# Shaping a nanobody against an SRPBCC domain-containing protein

The target was an SRPBCC domain-containing protein from Alphaproteobacteria.

Target sequence: MPANPNATSSGYILDRPANTIRFERDFDGSPDQSFQAWTRPEHVTQWWDATGKPLLRCDIDLRVGGKFAFVAQDHPEMPFAGVYREIVPGERLIFDAIGAIGRVTWEKRGPGTHMVVEIACASAEQMEQFVQAGVHAGTSTTLDNLVRHLGKNEAALSA

Starting nanobody, numbered sequentially along the chain: QVQLQESGGGLVQPGGSLRLSCAASGFTLSSYSLSWVRQAPGEGREWVSSIIPGSDWTYYDDSVKGRFTIARDNVKNTLYLLMDSLKSDDTAVYYCTTGNSFFGYLLGQQVWGQGTQVTVSS

Backbone model:
């Protein structure tokens, strides 16, 4: 394995002592552009599904305590749903889903941005269930889709 | 043995109402995400509604919102779909299913019922 964090070689790091799956990405856009891509339904629908297909449905109530639900074309019976816990535009987005915590943070690095995404599982058992289901590899692909989306949509996200 | 069994389907006129039931045996529904899914002849499966663990989370497809209500009775270990203002487009086999997912990934074994036919015709 590379000596670097595994974010660039495999796209994720399994931190089992912390029950956490961590992803790191660098991109040329701003933290605010990525925040908008995570929180505007017209953008989320384009990049969220690891297969690259648009979502059938993307509902977002962007407020603390607000709910979200994403319905993929290939798995309409399994909406991904959760509740926003913390929303700090361009800095931090935290949400709950099925007992796990999703955390997205952004830090400016020169003209670009360093994004960290963490899935903090409720237990070691939940983490192993996520790994067995492929959540780590699938989320890594999803985040690659996001980075491509940011590059393709720079003008729209800059408005 | 873990099973789901749907009931309550039938033939009804447009504008009518039906209540579908999904009885669980061999496991407790309250810790699972629960969904109704329907399938018309020759078509793919269409998600209808879900209820998520944590009692205040229900979601509906836009085509049924305001007309259908999903509900869970933990005492009877049964999931319901209350359907009002039925339309011909609601004609389908209705299935209930369980499972928890994250990013669309099923976490553990998904359980499906056998389905119940709903036919809306004049």
């Amino acid at each position: 394995m590379p000596a670097n964090p595994n974010a660039t070689s495999s796209g994720y790091i399994l931190d089992r002592p912390a029950n956490t799956i961590r992803f790191e990405r660098d991109f040329d856009g701003s933290p605010d552009q990525s925040f908008q891509a995570w929180t505007r339904p017209e953008h989320v629908t384009q990049w969220w599904d690891a297969t690259g297909k648009p979502l059938l449905r993307c509902d977002i109530d962007l407020r603390v305590g607000g709910k979200f639900a994403f319905v993929a074309q290939d798995h309409p019976e399994m909406p991904f749903a959760g509740v926003y816990r913390e929303i700090v535009p361009g800095e931090r987005l935290i949400f709950d889903a099925i007992g796990a915590i999703g955390r997205v943070t952004w830090e400016k690095r020169g003209p670009g941005t360093h994004m960290v995404v963490e899935i903090a599982c409720a237990s070691a058992e939940q983490m192993e269930q996520f790994v067995q289901a492929g959540v780590h590899a699938g989320t890594s692909t999803t985040l690659d889709n996001l980075v491509r989306h940011l590059g393709k949509n720079e003008a729209a996200l800059s408005a | 043995q873990v099973q789901l069994q749907e009931s309550g389907g039938g033939l009804v006129q447009p504008g009518g109402s039906l209540r579908l039931s999904c009885a669980a045996s061999g496991f407790t529904l309250s810790s699972y995400s629960l969904s109704w899914v329907r399938q018309a002849p020759g078509e793919g499966r269409e998600w209808v509604s879900s209820i998520i663990p944590g009692s205040d989370w229900t979601y509906y497809d836009d085509s049924v919102k305001g007309r259908f209500t999903i509900a869970r009775d933990n005492v009877k270990n049964t999931l319901y779909l209350l359907m009002d203002s039925l339309k011909s487009d609601d004609t389908a086999v209705y299935y209930c299913t369980t499972g928890n997912s994250f990013f669309g990934y099923l976490l553990g074994q998904q359980v499906w019922g056998q389905g119940t036919q709903v036919t809306v015709s004049s």

All structures were modeled, so every binding effect below is a prediction rather than a measurement.

## Round 1: G54N

The binder's G54, in CDR2, had no steady contact with the target. With asparagine there, predicted affinity was higher, and the variant became the working design. N54 formed a backbone hydrogen bond to target K67, while binder I52 settled against target A69 and P79, suggesting a better-seated loop.

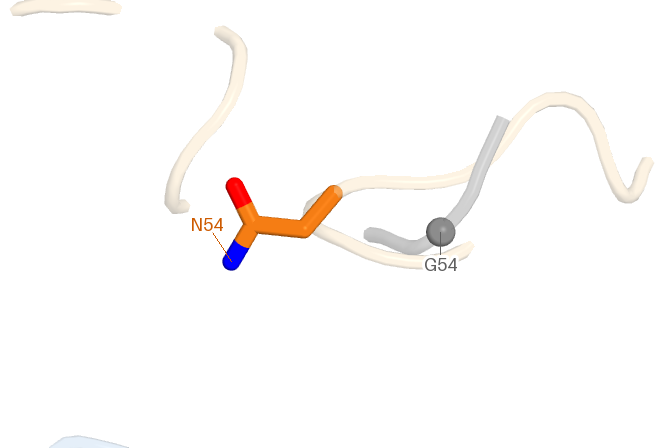
G54N, with the old binder laid onto the new pose, the old side chain gray and the new orange; target residues, blue in close-ups, are too distant to be drawn. Throughout, dashed lines are the polar contacts of just the one model drawn; the description keeps to bonds found in a majority of the models.

## Round 2: F102W

F102, in the binder's CDR3, occupied a hydrophobic pocket lined by target F80, A97, I98, A100, I119, F130 and V135. The modeled interaction suffered with tryptophan, and the change was dropped. The larger ring also reached target F95 and G102, but binder N54 lost its hydrogen bond, so the extra bulk may have cost fit elsewhere.

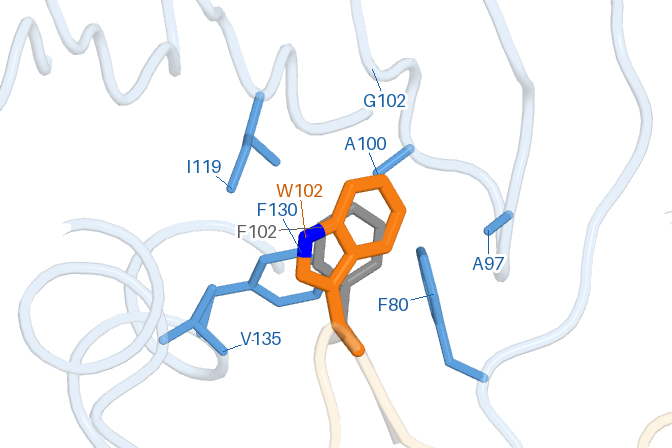
F102W among target F80, A97, I119, F130 and V135.

## Round 3: W57N + L107M + Q110R

Binder W57 lay against target D59, K67, F68 and A69; binder L107 met target I98 and F130; and binder Q110 grazed target E77. The variant's predicted grip was looser, and it was set aside. M107 kept the same partners and R110 formed a salt bridge with target E77, but N57 only brushed target D59. Losing tryptophan's broad surface probably outweighed any gain.

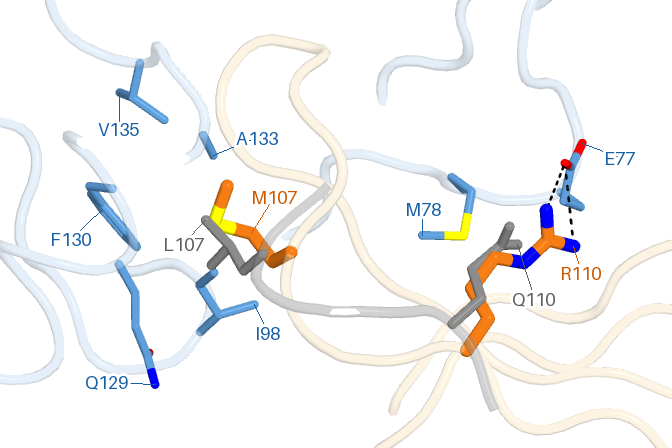
L107M + Q110R near target E77, M78, I98 and F130.

## Round 4: L107V

Binder L107, in CDR3, rested on target I98 and F130. With valine, the binder was expected to bind about as before, so leucine stayed. V107 reached both residues, apparently making leucine's extra length dispensable.

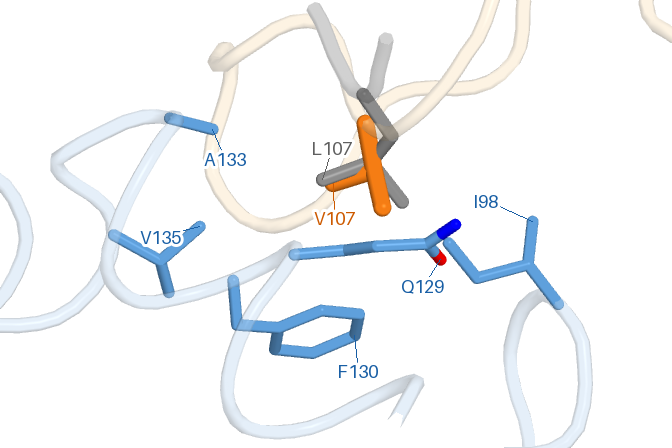
L107V beside target I98, Q129 and F130.

## Round 5: P53A + L106V

Binder P53 skimmed target P79 and A81, and binder L106 leaned on target M78. The pair was predicted to leave binding essentially unchanged and was not kept. A53 had no steady partner, while V106 still met target M78; presumably little useful packing was lost.

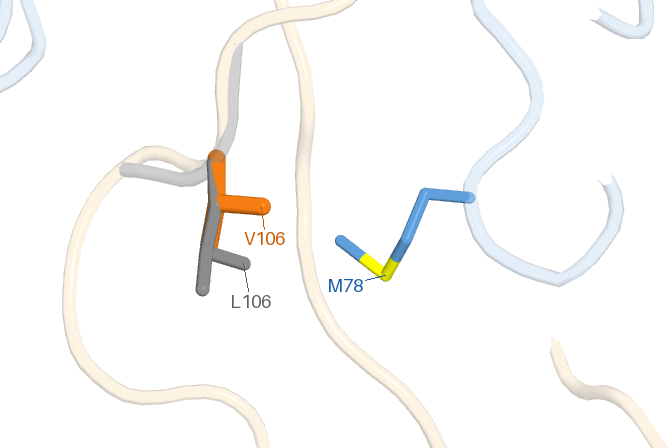
L106V beside target M78.

## Round 6: S101T + F102W + F103G

Binder S101 touched target M78 and hydrogen-bonded to its backbone and that of P79. Binder F102 sat in the hydrophobic pocket, and F103 lay against target W48, F80 and T139. Computed affinity rose, and all three changes entered the working design.

T101 kept the packing on target M78 and the bond to P79, W102 added target F95, and G103 made only glancing contact. Since F102W alone had been unfavorable, context mattered. Glycine may have given the loop room to seat the larger ring, though its role was not separated from threonine's.

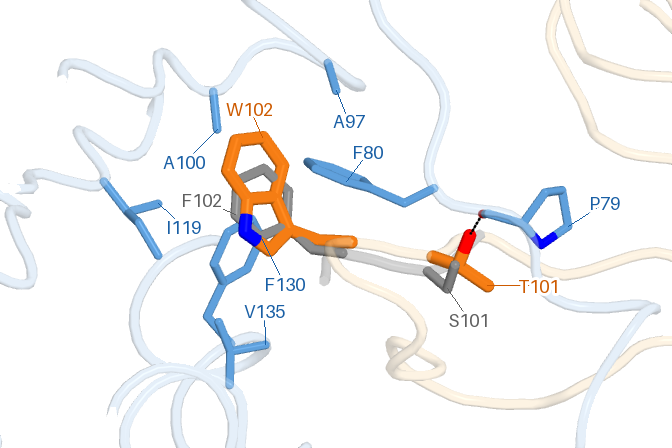
S101T + F102W with target P79, F80, I119 and F130.

## Round 7: W57N + G104V

Binder W57 covered target D59 and K67 through A69, while binder G104 lightly touched target M78 and F80. The predicted interaction suffered badly, and both changes were discarded. N57 retained only target K67, V104 met target D49, and the binder shifted. Lost aromatic packing, a less pliable CDR3, or both could have been responsible.

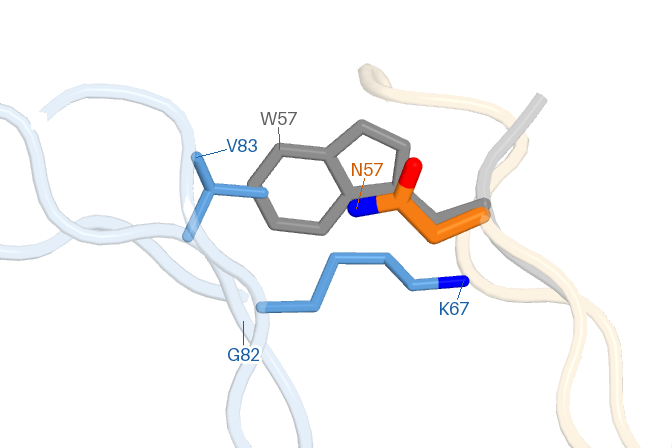
W57N near target K67, G82 and V83, with the old binder laid onto the new pose.

## Round 8: Q110R

Binder Q110, in CDR3, just reached target E77. With arginine, the modeled grip was hardly tighter or looser, and the working design stood. R110 only brushed target E77 and M78, so its charge apparently found no firm partner.

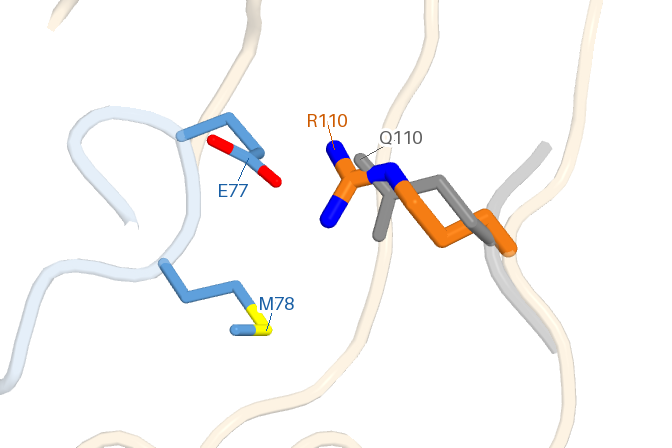
Q110R beside target E77 and M78.

## Round 9: S50P

Binder S50, in CDR2, made faint contact with target P76 and E77. The proline variant was predicted to bind far less readily and was rejected. P50 met target P79, but binder S33, I52 and W57 lost contact with target P79, A69 and F68, respectively. Proline, rigid and lacking an amide hydrogen, may have distorted the supporting backbone.

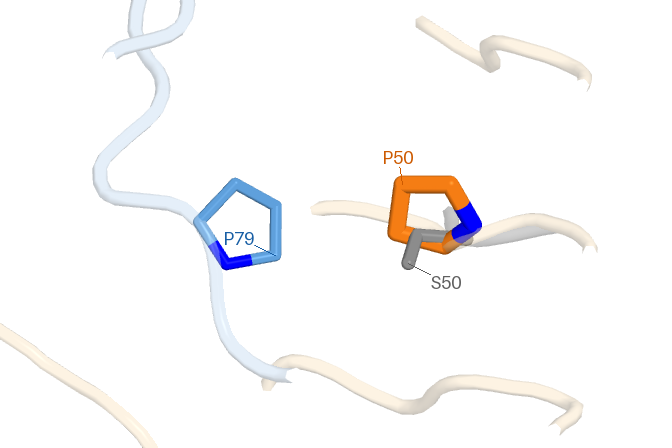
S50P beside target P79, with the old binder laid onto the new pose.

## Round 10: Y105L

Binder Y105 lay against V135 and G138 in a helical part of the target. Leucine was predicted to weaken binding greatly, so tyrosine stayed. L105 merely skimmed that surface, the pose moved, and binder N54 lost its hydrogen bond. A flat ring probably suited the shallow surface at target G138 better than a shorter, branched chain.

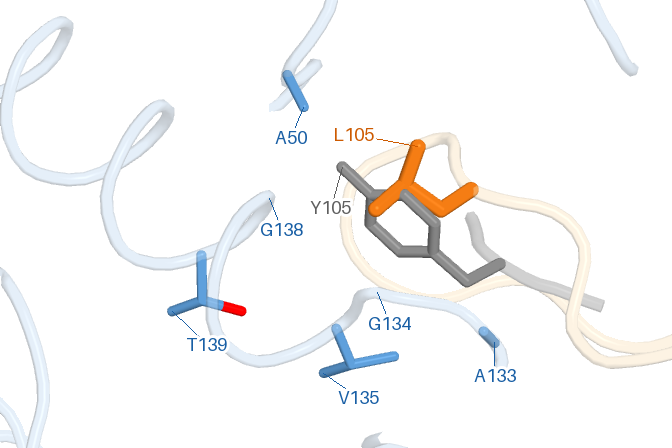
Y105L near target A133, G134, V135 and G138.

## Round 11: S50G + S55R + G103D

All three binder residues made light contact: S50 with target P76 and E77, S55 with target K67, and G103 with target W48 and F80. Predicted affinity was much lower, and none was kept.

G50 had no steady contact, R55 pressed on target K67, and D103 hydrogen-bonded to target W48, while binder N54 lost its bond. A carboxylate among aromatic rings, or arginine beside lysine, could have been costly.

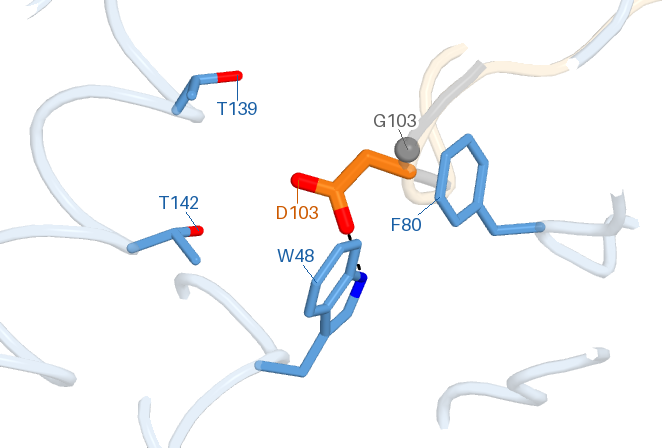
G103D among target W48, F80, T139 and T142.

## Round 12: I52W + G103Q

Binder I52 rested on target A69 and P79, and binder G103 grazed target W48 and F80. The computed interaction suffered severely, and the pair was dropped. W52 met target P79 and A81, and Q103 hydrogen-bonded to target T139 and T142, but the pose shifted and binder S33, S35 and N54 lost contacts. Added bulk at either site may have displaced the binder.

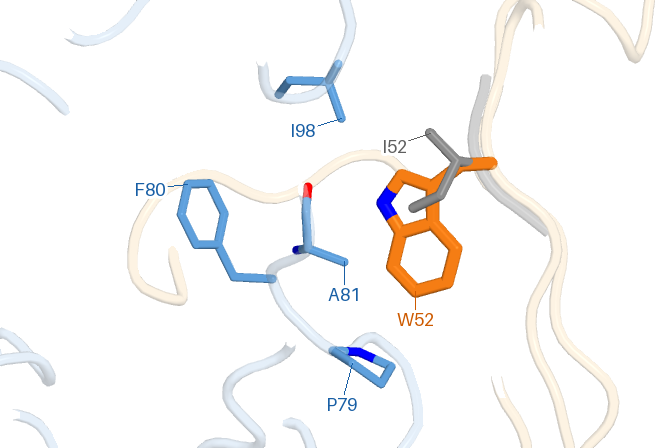
I52W near target P79, F80, A81 and I98, with the old binder laid onto the new pose.

## Round 13: W57R + N100L + L107V

Binder W57 spanned target D59 and K67 through A69; binder N100 and L107 touched target I98 and F130, respectively. The predicted grip stayed about the same, and the changes were not adopted. L100 and V107 kept those partners. The binder's new R57 formed a salt bridge with target D59, perhaps offsetting lost packing and repulsion from the target's own R57.

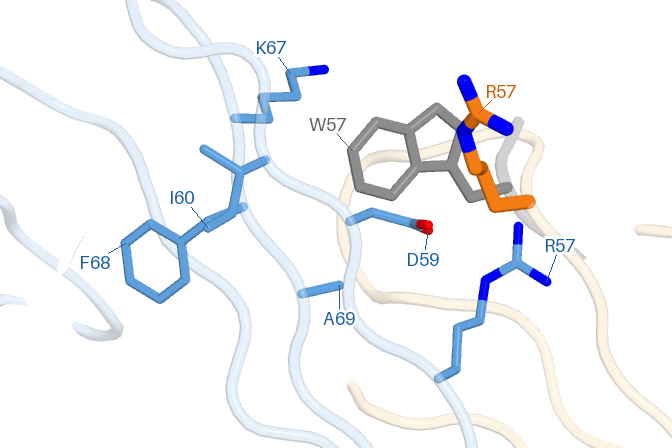
W57R near target R57, D59, K67, F68 and A69.

## Round 14: N100R + Q110R

Binder N100 lay on target I98, and binder Q110 scarcely reached target E77. With both arginines, the binder was expected to bind more readily, and it became the working design. R100 stayed on target I98, while R110 packed against target E77 and hydrogen-bonded to its backbone. Q110R alone had been neutral, so R100 presumably helped, either directly or by positioning R110.

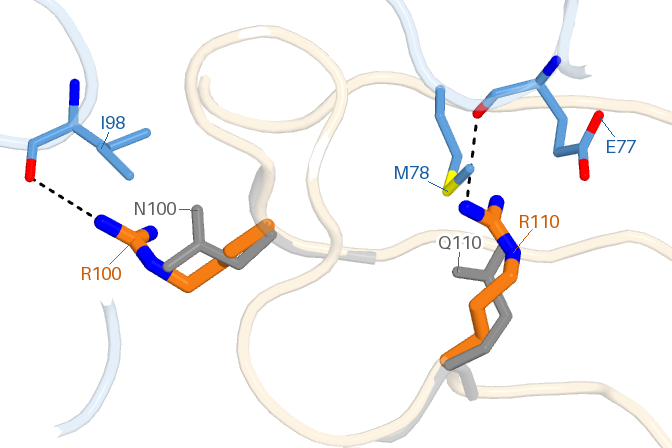
N100R + Q110R with target E77, M78 and I98.

## Round 15: S33Y + Y59I + W102I

Binder S33, in CDR1, touched target P79. Binder Y59 met target R57, V71 and P76, hydrogen-bonding to the proline's backbone, and binder W102 filled the pocket. The changes were predicted to weaken binding sharply and were abandoned. The variant could not be placed reliably on the target, leaving no contacts to explain the loss.

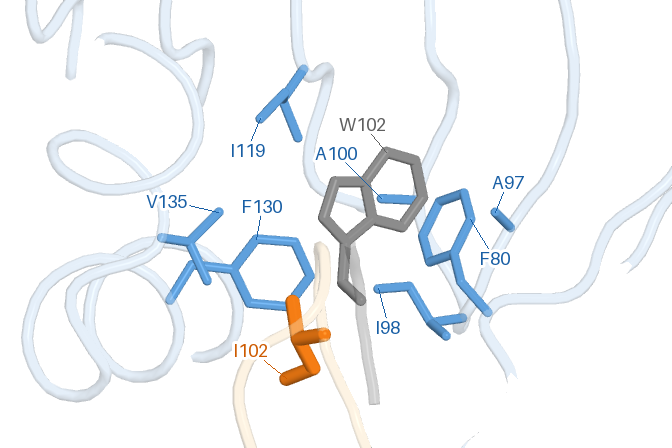
W102I with target F80, I98, I119, F130 and V135.

## Round 16: W102F

Binder W102 reached across the pocket, including target F95 and G102. Restoring phenylalanine made predicted affinity far lower, so tryptophan remained. F102 lost target F95, A97, A100, G102 and F130, and instead touched target W48 and T139, former partners of binder F103. Without that neighbor, the smaller ring seemed to drift from its seat.

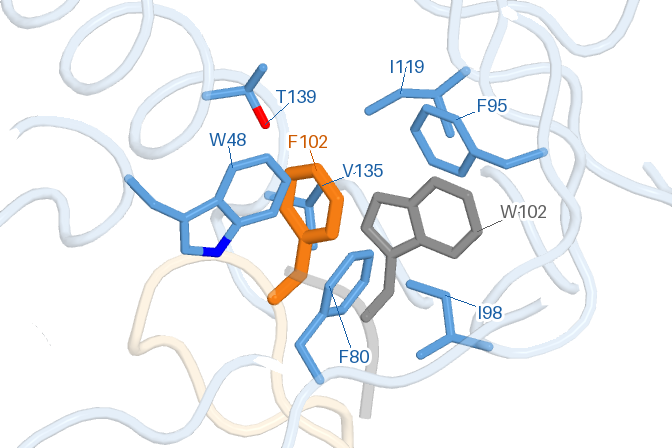
W102F among target W48, F80, F95, I119 and T139.

## Round 17: L107V

Binder L107 now rested only on target F130. The modeled interaction benefited from valine, and the change was kept. V107 met target I98, Q129 and F130, and binder S35 gained a hydrogen bond to the backbone of target E77, although some contacts elsewhere were lost. The same change had been neutral in round 4, suggesting that the remodeled CDR3 favored a compact side chain.

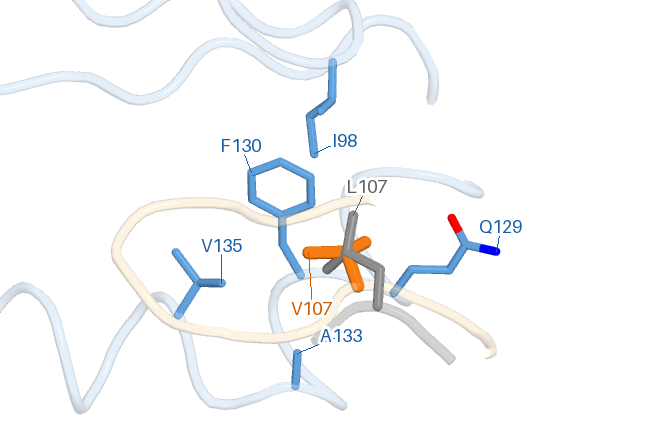
L107V beside target I98, Q129 and F130.

## What this target wants from a binder

The best design carried G54N + N100R + S101T + F102W + F103G + L107V + Q110R and was predicted to bind far better than the starting nanobody.

Final sequence: QVQLQESGGGLVQPGGSLRLSCAASGFTLSSYSLSWVRQAPGEGREWVSSIIPNSDWTYYDDSVKGRFTIARDNVKNTLYLLMDSLKSDDTAVYYCTTGRTWGGYLVGQRVWGQGTQVTVSS

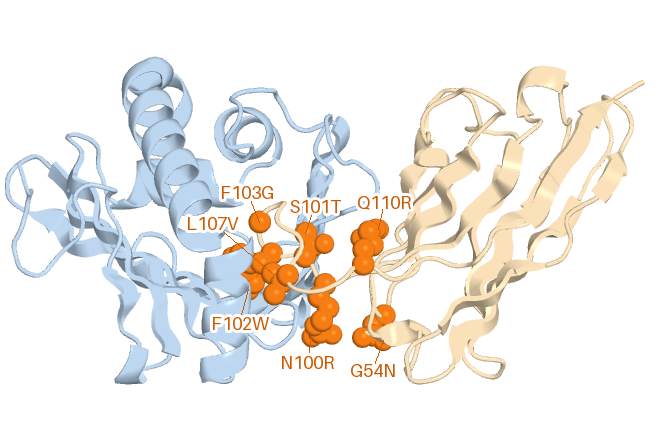
The final complex, with the target pale blue, the binder pale orange and the changed side chains as orange spheres.

The predictions favored a CDR3 anchored by tryptophan at 102 in the hydrophobic pocket, provided it came with T101 and G103, and by tyrosine at 105 against target V135 and G138. Around these, they favored valine at 107 and arginines together at 100 and 110, which in the final model hydrogen-bonded to the backbones of target I98 and E77.

In CDR2, they favored asparagine at 54, bonding to target K67, and retained I52, W57 and Y59 over the surface around target A69. Arginine at binder position 57 was tolerated in combination, whereas both variants with asparagine there fared worse.

The predictions argued against proline at binder position 50, leucine at 105, and phenylalanine at 102 in the remodeled loop. Aspartate or glutamine at 103 and tryptophan at 52 also looked risky, though each was tried only alongside other changes. New local contacts often failed to improve predicted binding when established ones were lost.